# An antibody Fv against a DUF3077 domain-containing protein

The surface this antibody covers is largely helical, with acidic side chains lying among nonpolar ones. It belongs to a DUF3077 domain-containing protein from Gammaproteobacteria.

Target sequence: MLKIVPDPPSPQDHAHFLEDTLVRALEYAFCALTVANQAVQLKPRSPGAILMLAAAHEMEAVRTLLESALAQVQHSAQTPSEPPTLH

Starting Fv: VH: QVQLVQSGAEVKKPGSSVKVSCKASGGLFNSLNTHWVRQAPGQGLEWIGRILPRYLVINYNQKFKGRATITADKSTSTAYMELSSLRSEDTAVYYCARHAQPLLSIMAYWGQGTLVTVSS VL: QIQLTQSPSSLSASVGDRVTITCSASSSVGEIYWYQQKPGKAPKAWIYYTDELASGVPSRFSGSGSGTDYTLTISSLQPEDFATYYCQQDSSRPYTFGGGTKVEIK

Backbone model:
Amino acid sequence: MLKIVPDPPSPQDHAHFLEDTLVRALEYAFCALTVANQAVQLKPRSPGAILMLAAAHEMEAVRTLLESALAQVQHSAQTPSEPPTLH
Amino acid sequence: QVQLVQSGAEVKKPGSSVKVSCKASGGLFNSLNTHWVRQAPGQGLEWIGRILPRYLVINYNQKFKGRATITADKSTSTAYMELSSLRSEDTAVYYCARHAQPLLSIMAYWGQGTLVTVSS
Amino acid sequence: QIQLTQSPSSLSASVGDRVTITCSASSSVGEIYWYQQKPGKAPKAWIYYTDELASGVPSRFSGSGSGTDYTLTISSLQPEDFATYYCQQDSSRPYTFGGGTKVEIK
Repeated sequence: MLKIVPDPPSPQDHAHFLEDTLVRALEYAFCALTVANQAVQLKPRSPGAILMLAAAHEMEAVRTLLESALAQVQHSAQTPSEPPTLH
Repeated sequence: QVQLVQSGAEVKKPGSSVKVSCKASGGLFNSLNTHWVRQAPGQGLEWIGRILPRYLVINYNQKFKGRATITADKSTSTAYMELSSLRSEDTAVYYCARHAQPLLSIMAYWGQGTLVTVSS
Repeated sequence: QIQLTQSPSSLSASVGDRVTITCSASSSVGEIYWYQQKPGKAPKAWIYYTDELASGVPSRFSGSGSGTDYTLTISSLQPEDFATYYCQQDSSRPYTFGGGTKVEIK
């Protein structure tokens, strides 16, 4: 069920929602990698296992990108934005 | 099986600080949330905050922000909660609790609790 | 912050009774979690995702609900079921618990 949430109030509150989303995505990636590795162990040298290892490699790449995005969000939350000074 | 072992009971004076430890056995400490929850005598459960060590995601109940500090030591699989400026109403059993696995969002494993008594 | 109101706060019942505990949220939540706590012990995970029984929980327990209104039901109360039950939400921080429902022997 999709939860109805009020409009985000500020950019810093946006960073908190995005952090939660990225953590959830990382949890999905972890579970997908766990399942993939278990599937490989069923028949380790089969053609199916080779394909599964390739899929797992792509999921590792996704995990790395998500980790980078999470780090960027965390750095933004530690450095409050200031409006530009207009002259 | 996951076990969470907490530090022993403490008696503290108002205005001081307490630091409670929670050592996890079993895997996945870095990849799972550790929550801190307290229970005043005869009262219900109150969430203090959580930490996800791998990514240093730390969130506090606003009621405790400024007084509570949650940390983790990845090498010893130990989480810590420090509460400063203690008051008599902070007298409670403090629990750590952890999810069983990623995506499973229930506090499946609980420490035995640490009684913190604040009295003059 | 989402408040969870449990009803009743306590009840007395006999072995064999059907017991229903409610948990009302001040705004819509996605899922509710239930914990059982006996005196002097830490809470135990009991029902997750509204209706999924934790490992080892007897089938006489069930959970249901959506939105703001959730229930825990015990179809035929047993002696080991006398405890306090708490609901919990994690849809919005701070995560909150209901005030608890103490189930006592009549």

None of these binders has been made or assayed; structures and binding effects alike are predictions. Numbering is sequential along each chain. Binder residues carry VH or VL, and the rest are the target's. Each mutant is built on the parent, the best design so far.

## 1. VL Arg93→Tyr

Q: VL Arg93, in CDR-L3, forms a salt bridge with Asp20. Any predicted binding penalty from tyrosine here?

A: Yes, a penalty, so arginine stays. The mutant cannot be placed reliably, but a neutral ring presumably forfeits the attraction to Asp20.

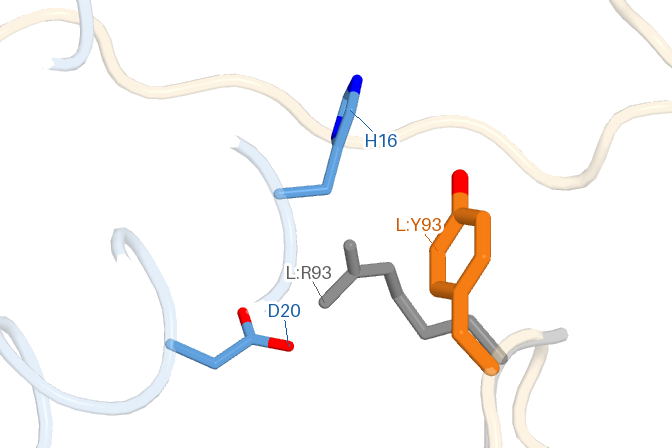
VL Arg93→Tyr overlaid on the parent's pose near His16 and Asp20, with the old side chain gray, the new orange and target residues blue. Dashes in these pictures mark polar contacts in a single prediction; the text goes by what most predictions agree on, which may be fewer bonds.

## 2. VH Val57→Ile

Q: VH Val57, in CDR-H2, rests against Glu19. With isoleucine, would the modelled complex be more or less stable?

A: Less stable, and valine is kept. The extra carbon may crowd the site, though there is no trustworthy structure to check.

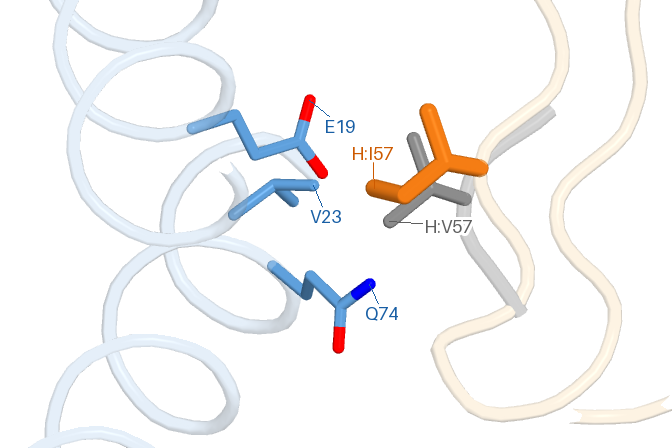
VH Val57→Ile with Glu19, Val23 and Gln74.

## 3. VH Leu103→Phe

Q: VH Leu103, in CDR-H3, nestles against Glu27, Tyr28 and Cys31. Where does the phenylalanine mutant stand in predicted binding?

A: Behind the parent, which we retain. Its placement is uncertain; perhaps a broad, rigid ring fits less well than leucine's branched tip.

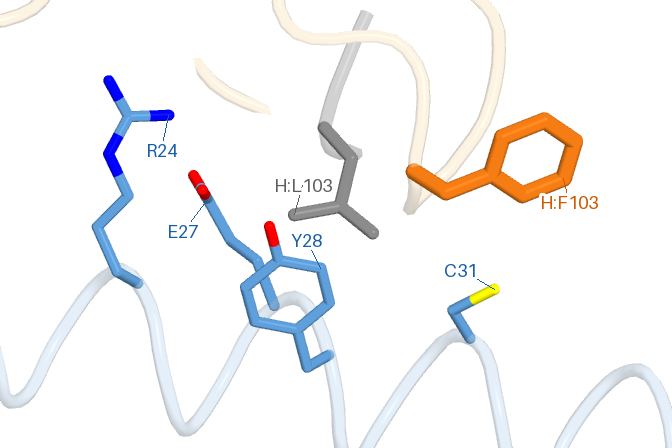
VH Leu103→Phe with Arg24, Glu27, Tyr28 and Cys31.

## 4. VL Val29→Ile/Ser91→Thr

Q: Neither VL Val29 in CDR-L1 nor VL Ser91 in CDR-L3 steadily touches the target. Do isoleucine and threonine, respectively, make the modelled binder less effective?

A: No, about equally effective, and the parent stays. The pose shifts, but neither new residue makes lasting contact, which probably explains the indifference.

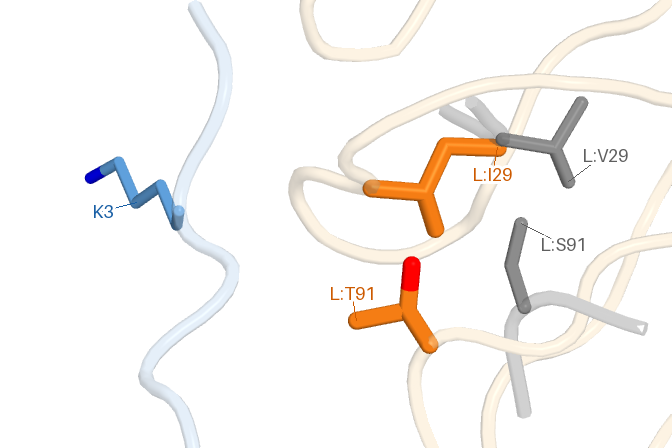
VL Val29→Ile/Ser91→Thr with the target's Lys3.

## 5. VH Leu52→Glu

Q: VH Leu52, in CDR-H2, lies against Val23. Any computed binding cost from glutamate?

A: Yes, so leucine remains. No dependable pose emerges, but a carboxylate is probably a poor partner for nonpolar valine, especially on an already acidic surface.

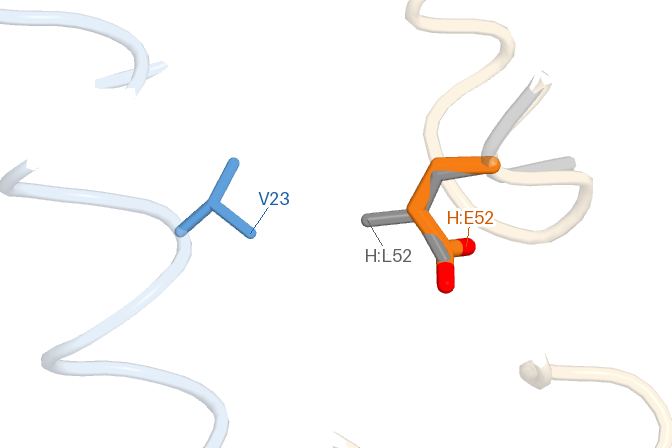
VH Leu52→Glu overlaid on the parent's pose beside Val23.

## 6. VH Asn59→Lys

Q: VH Asn59, in CDR-H2, only grazes His16 and Glu19. Would lysine make the predicted complex more or less stable?

A: More stable, and this becomes the parent. Lysine hydrogen-bonds to His16 and forms salt bridges with Glu19 and Asp20, while VH Arg50 loses its bridge to Asp20. A long, positive side chain reaching both acids apparently outweighs that loss.

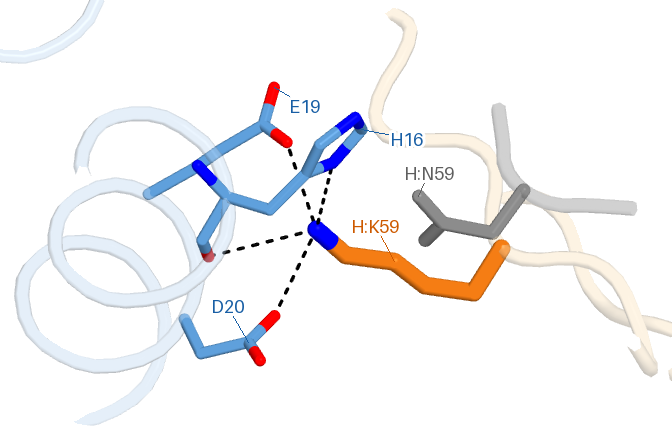
VH Asn59→Lys with His16, Glu19 and Asp20.

## 7. VH Leu56→Ile

Q: VH Leu56, in CDR-H2, just brushes Gln74. Can you tell me where the isoleucine mutant stands in expected binding?

A: About level with the parent, which stays. The pose moves but the contact remains marginal, suggesting that branching matters little here.

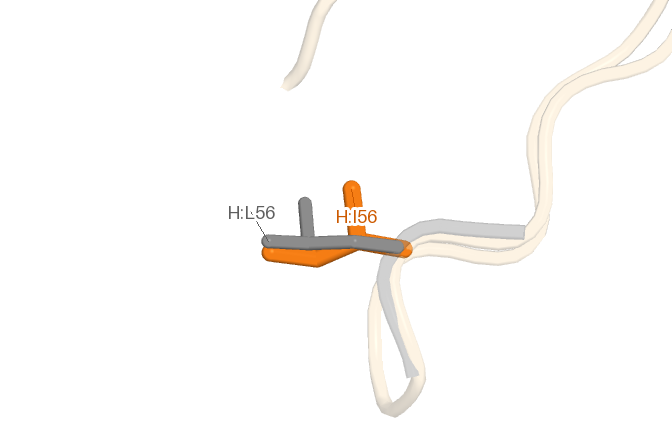
VH Leu56→Ile, with no target residue near enough to draw.

## 8. VH Lys59→Gly/VL Arg93→Lys

Q: VH Lys59 engages His16, Glu19 and Asp20, and VL Arg93 pairs with Asp20. Do glycine at the first and lysine at the second make the binder less effective?

A: Yes, by prediction, so neither is kept. Glycine makes no steady contact, whereas VL Lys93 preserves its bridge and VH Arg50 regains Asp20. Losing VH Lys59 is the likelier cause, though the substitutions are not separated.

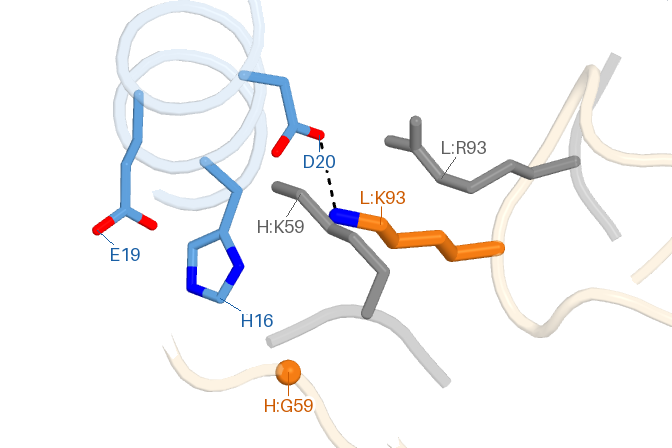
VH Lys59→Gly/VL Arg93→Lys with His16, Glu19 and Asp20.

## 9. VH Tyr55→Asn

Q: VH Tyr55, in CDR-H2, presses against Leu26, Glu67 and Leu70, hydrogen-bonds to Glu67 and has a backbone hydrogen bond with Gln74. Any predicted binding penalty from asparagine?

A: Yes, a large one; tyrosine stays. The mutant's pose is unresolved, but a short amide probably cannot span the ring's patch.

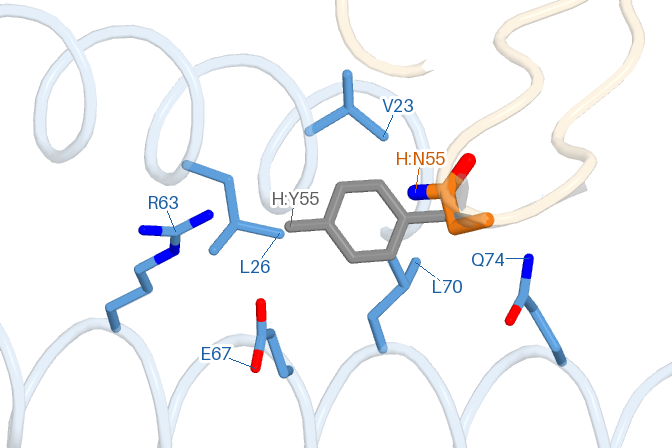
VH Tyr55→Asn overlaid on the parent's pose, with Leu26, Glu67, Leu70 and Gln74.

## 10. VH Tyr55→Ile

Q: Suppose isoleucine takes that same place against Leu26, Glu67 and Leu70. Is the computed complex more or less stable?

A: Far less stable, so tyrosine stays again. No reliable pose is found. Since both polar and nonpolar replacements fare badly, the site seems to need tyrosine's combination of reach, ring and hydroxyl.

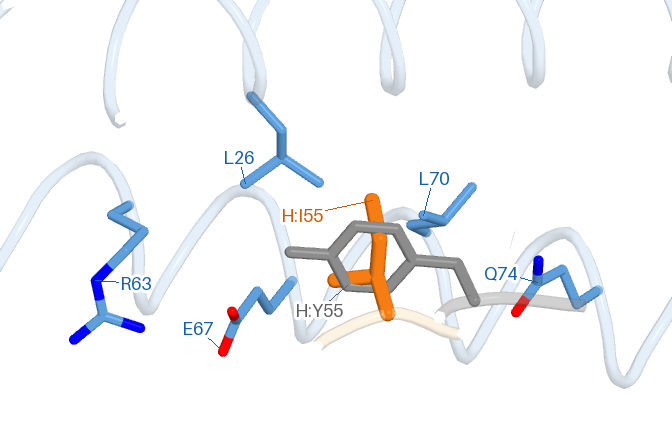
VH Tyr55→Ile with Leu26, Glu67, Leu70 and Gln74.

## 11. VH Lys59→Tyr

Q: VH Lys59 bonds with His16 and bridges Glu19 and Asp20. Where does a tyrosine mutant stand in modelled binding?

A: Behind the parent, so lysine remains. The new contacts are uncertain, but tyrosine cannot form salt bridges, which likely explains the setback.

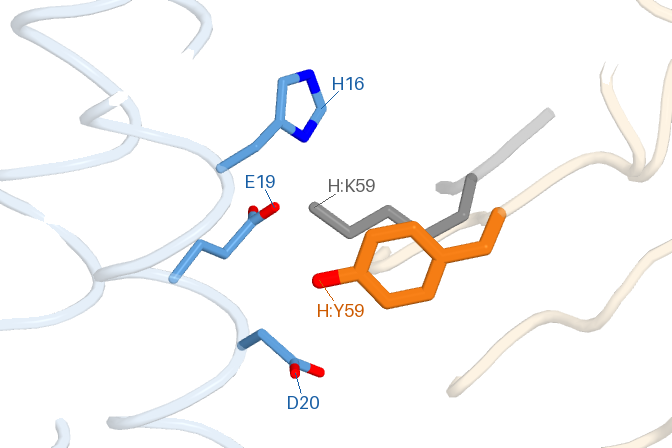
VH Lys59→Tyr with His16, Glu19 and Asp20.

## 12. VH Ser31→Met

Q: VH Ser31, in CDR-H1, has no lasting contact with the target. Does methionine render the binder less effective?

A: No, it is predicted to be more effective, and becomes the parent. Methionine settles against Glu27 and Phe30, although VH Lys59 loses its hydrogen bond to His16. The longer, flexible side chain probably buries surface that serine cannot reach.

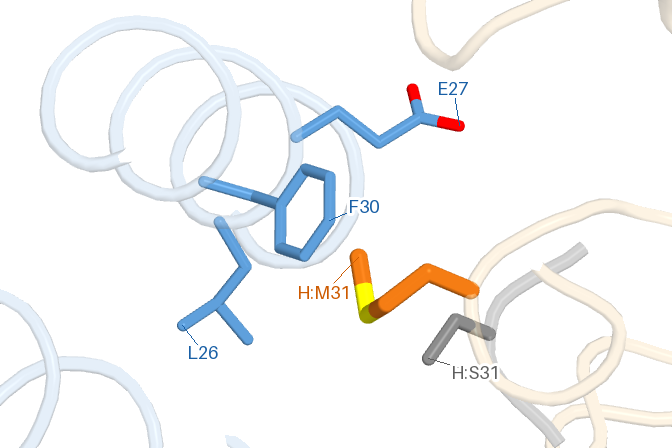
VH Ser31→Met with Leu26, Glu27 and Phe30.

## 13. VL Arg93→Glu

Q: Return to VL Arg93 and its bridge to Asp20. Any expected binding penalty from glutamate?

A: Yes, and arginine is retained. The pose shifts and glutamate finds no steady partner, plausibly because Asp20 now repels it.

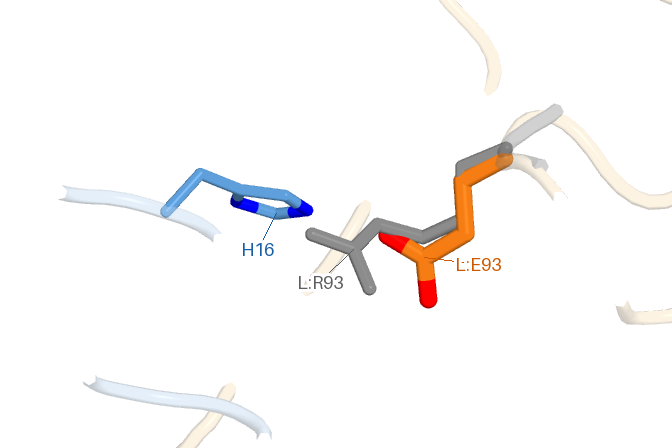
VL Arg93→Glu near His16, with the parent overlaid on the mutant's pose.

## 14. VH Leu28→Thr/Lys59→Asn

Q: VH Leu28, in CDR-H1, leans on Phe30, and VH Lys59 bridges Glu19 and Asp20. With threonine and asparagine, respectively, is the modelled complex more or less stable?

A: Less stable, and the parent stays. Threonine only skims Phe30, and asparagine scarcely reaches His16 and Glu19. VH Met31 gains Leu26 and VH Arg50 regains Asp20, apparently without compensating. Mutant 6 implicates the lost lysine; threonine's share is unknown.

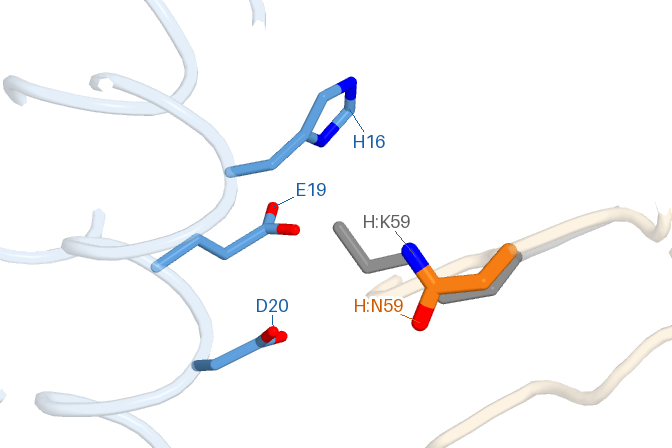
VH Lys59→Asn with His16, Glu19 and Asp20.

## 15. VH Leu103→Pro

Q: VH Leu103 sits against Glu27, Tyr28 and Cys31. Where would you place the proline mutant in predicted binding?

A: Behind the parent, so leucine stays. In a shifted pose, proline touches Cys31 and has a backbone hydrogen bond with Arg24. VH Asn33 gains a hydrogen bond to Glu27 and VH Lys59 one to His16, while VH Pro102 loses Cys31. The lost packing, including that on Glu27 and Tyr28, seems to outweigh these bonds.

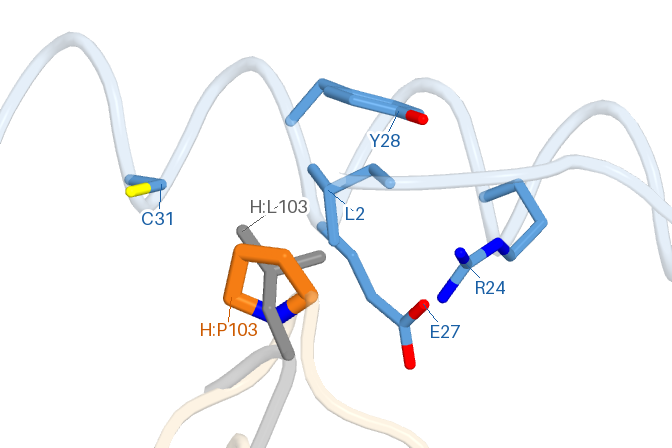
VH Leu103→Pro with Arg24, Glu27, Tyr28 and Cys31.

## 16. VH Leu56→His

Q: VH Leu56 makes only glancing contact with Gln74. Does histidine make the modelled binder less effective?

A: No, about equally effective, and the parent is unchanged. Histidine also hardly meets Gln74, so this position probably contributes little.

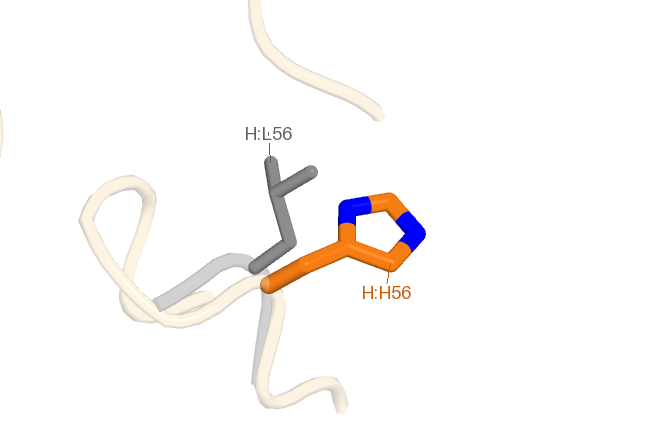
VH Leu56→His, with no target residue near enough to draw.

## 17. VH Asn33→Phe/VL Glu31→Tyr

Q: VH Asn33, in CDR-H1, grazes Glu27, while VL Glu31, in CDR-L1, has no steady partner. Any predicted binding penalty from phenylalanine and tyrosine, respectively?

A: None; it's a bonus, and both are kept. Phenylalanine rests on Val23 and tyrosine brushes Ser10. The pose shifts: VH Met31 reaches Leu26, VH Gln101 hydrogen-bonds to the backbone of Lys3, and VH Leu103 gains a backbone hydrogen bond with Glu27. Added nonpolar packing and one less negative charge may both help, but neither substitution can be credited alone.

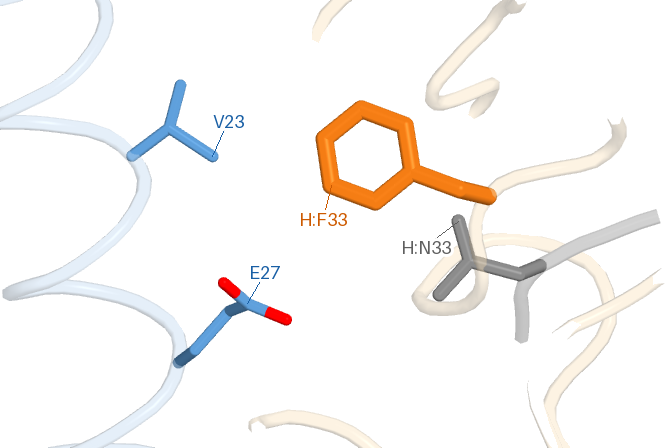
VH Asn33→Phe with Val23 and Glu27.

## What this target wants

Mutant 17 is the best design, carrying VH Ser31→Met/Asn33→Phe/Asn59→Lys and VL Glu31→Tyr. Its predicted binding is far better than the starting Fv's, with moderate confidence in the modelled interface.

Final Fv: VH: QVQLVQSGAEVKKPGSSVKVSCKASGGLFNMLFTHWVRQAPGQGLEWIGRILPRYLVIKYNQKFKGRATITADKSTSTAYMELSSLRSEDTAVYYCARHAQPLLSIMAYWGQGTLVTVSS VL: QIQLTQSPSSLSASVGDRVTITCSASSSVGYIYWYQQKPGKAPKAWIYYTDELASGVPSRFSGSGSGTDYTLTISSLQPEDFATYYCQQDSSRPYTFGGGTKVEIK

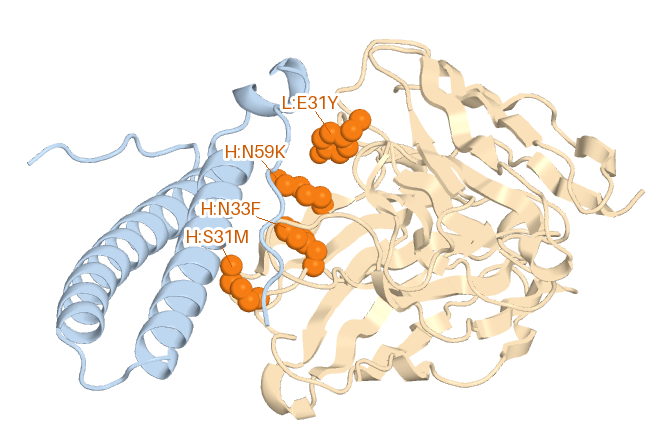
The whole final complex, with the target pale blue, the binder pale orange and side chains that differ from the start as orange spheres.

The predictions most strongly favor keeping tyrosine at VH 55, against Leu26, Glu67 and Leu70. They also favor well-fitted nonpolar side chains along the helix from Val23 to Cys31: leucine at VH 52 and VH 103, valine at VH 57 and methionine at VH 31. VH Leu28 and VH Phe33 add packing, though each is judged only alongside another substitution.

Opposite Glu19 and Asp20, the predictions favor positive charge, with lysine at VH 59 and arginine at VL 93. In the final model, VH Lys59 pairs with Glu19, while VL Arg93 and VH Arg50 share Asp20.

VH 56 appears tolerant. The predictions argue against replacing VH Tyr55, removing those positive charges, putting acids at VH 52 or VL 93, or assuming that any nonpolar shape will do at VH 57 and VH 103.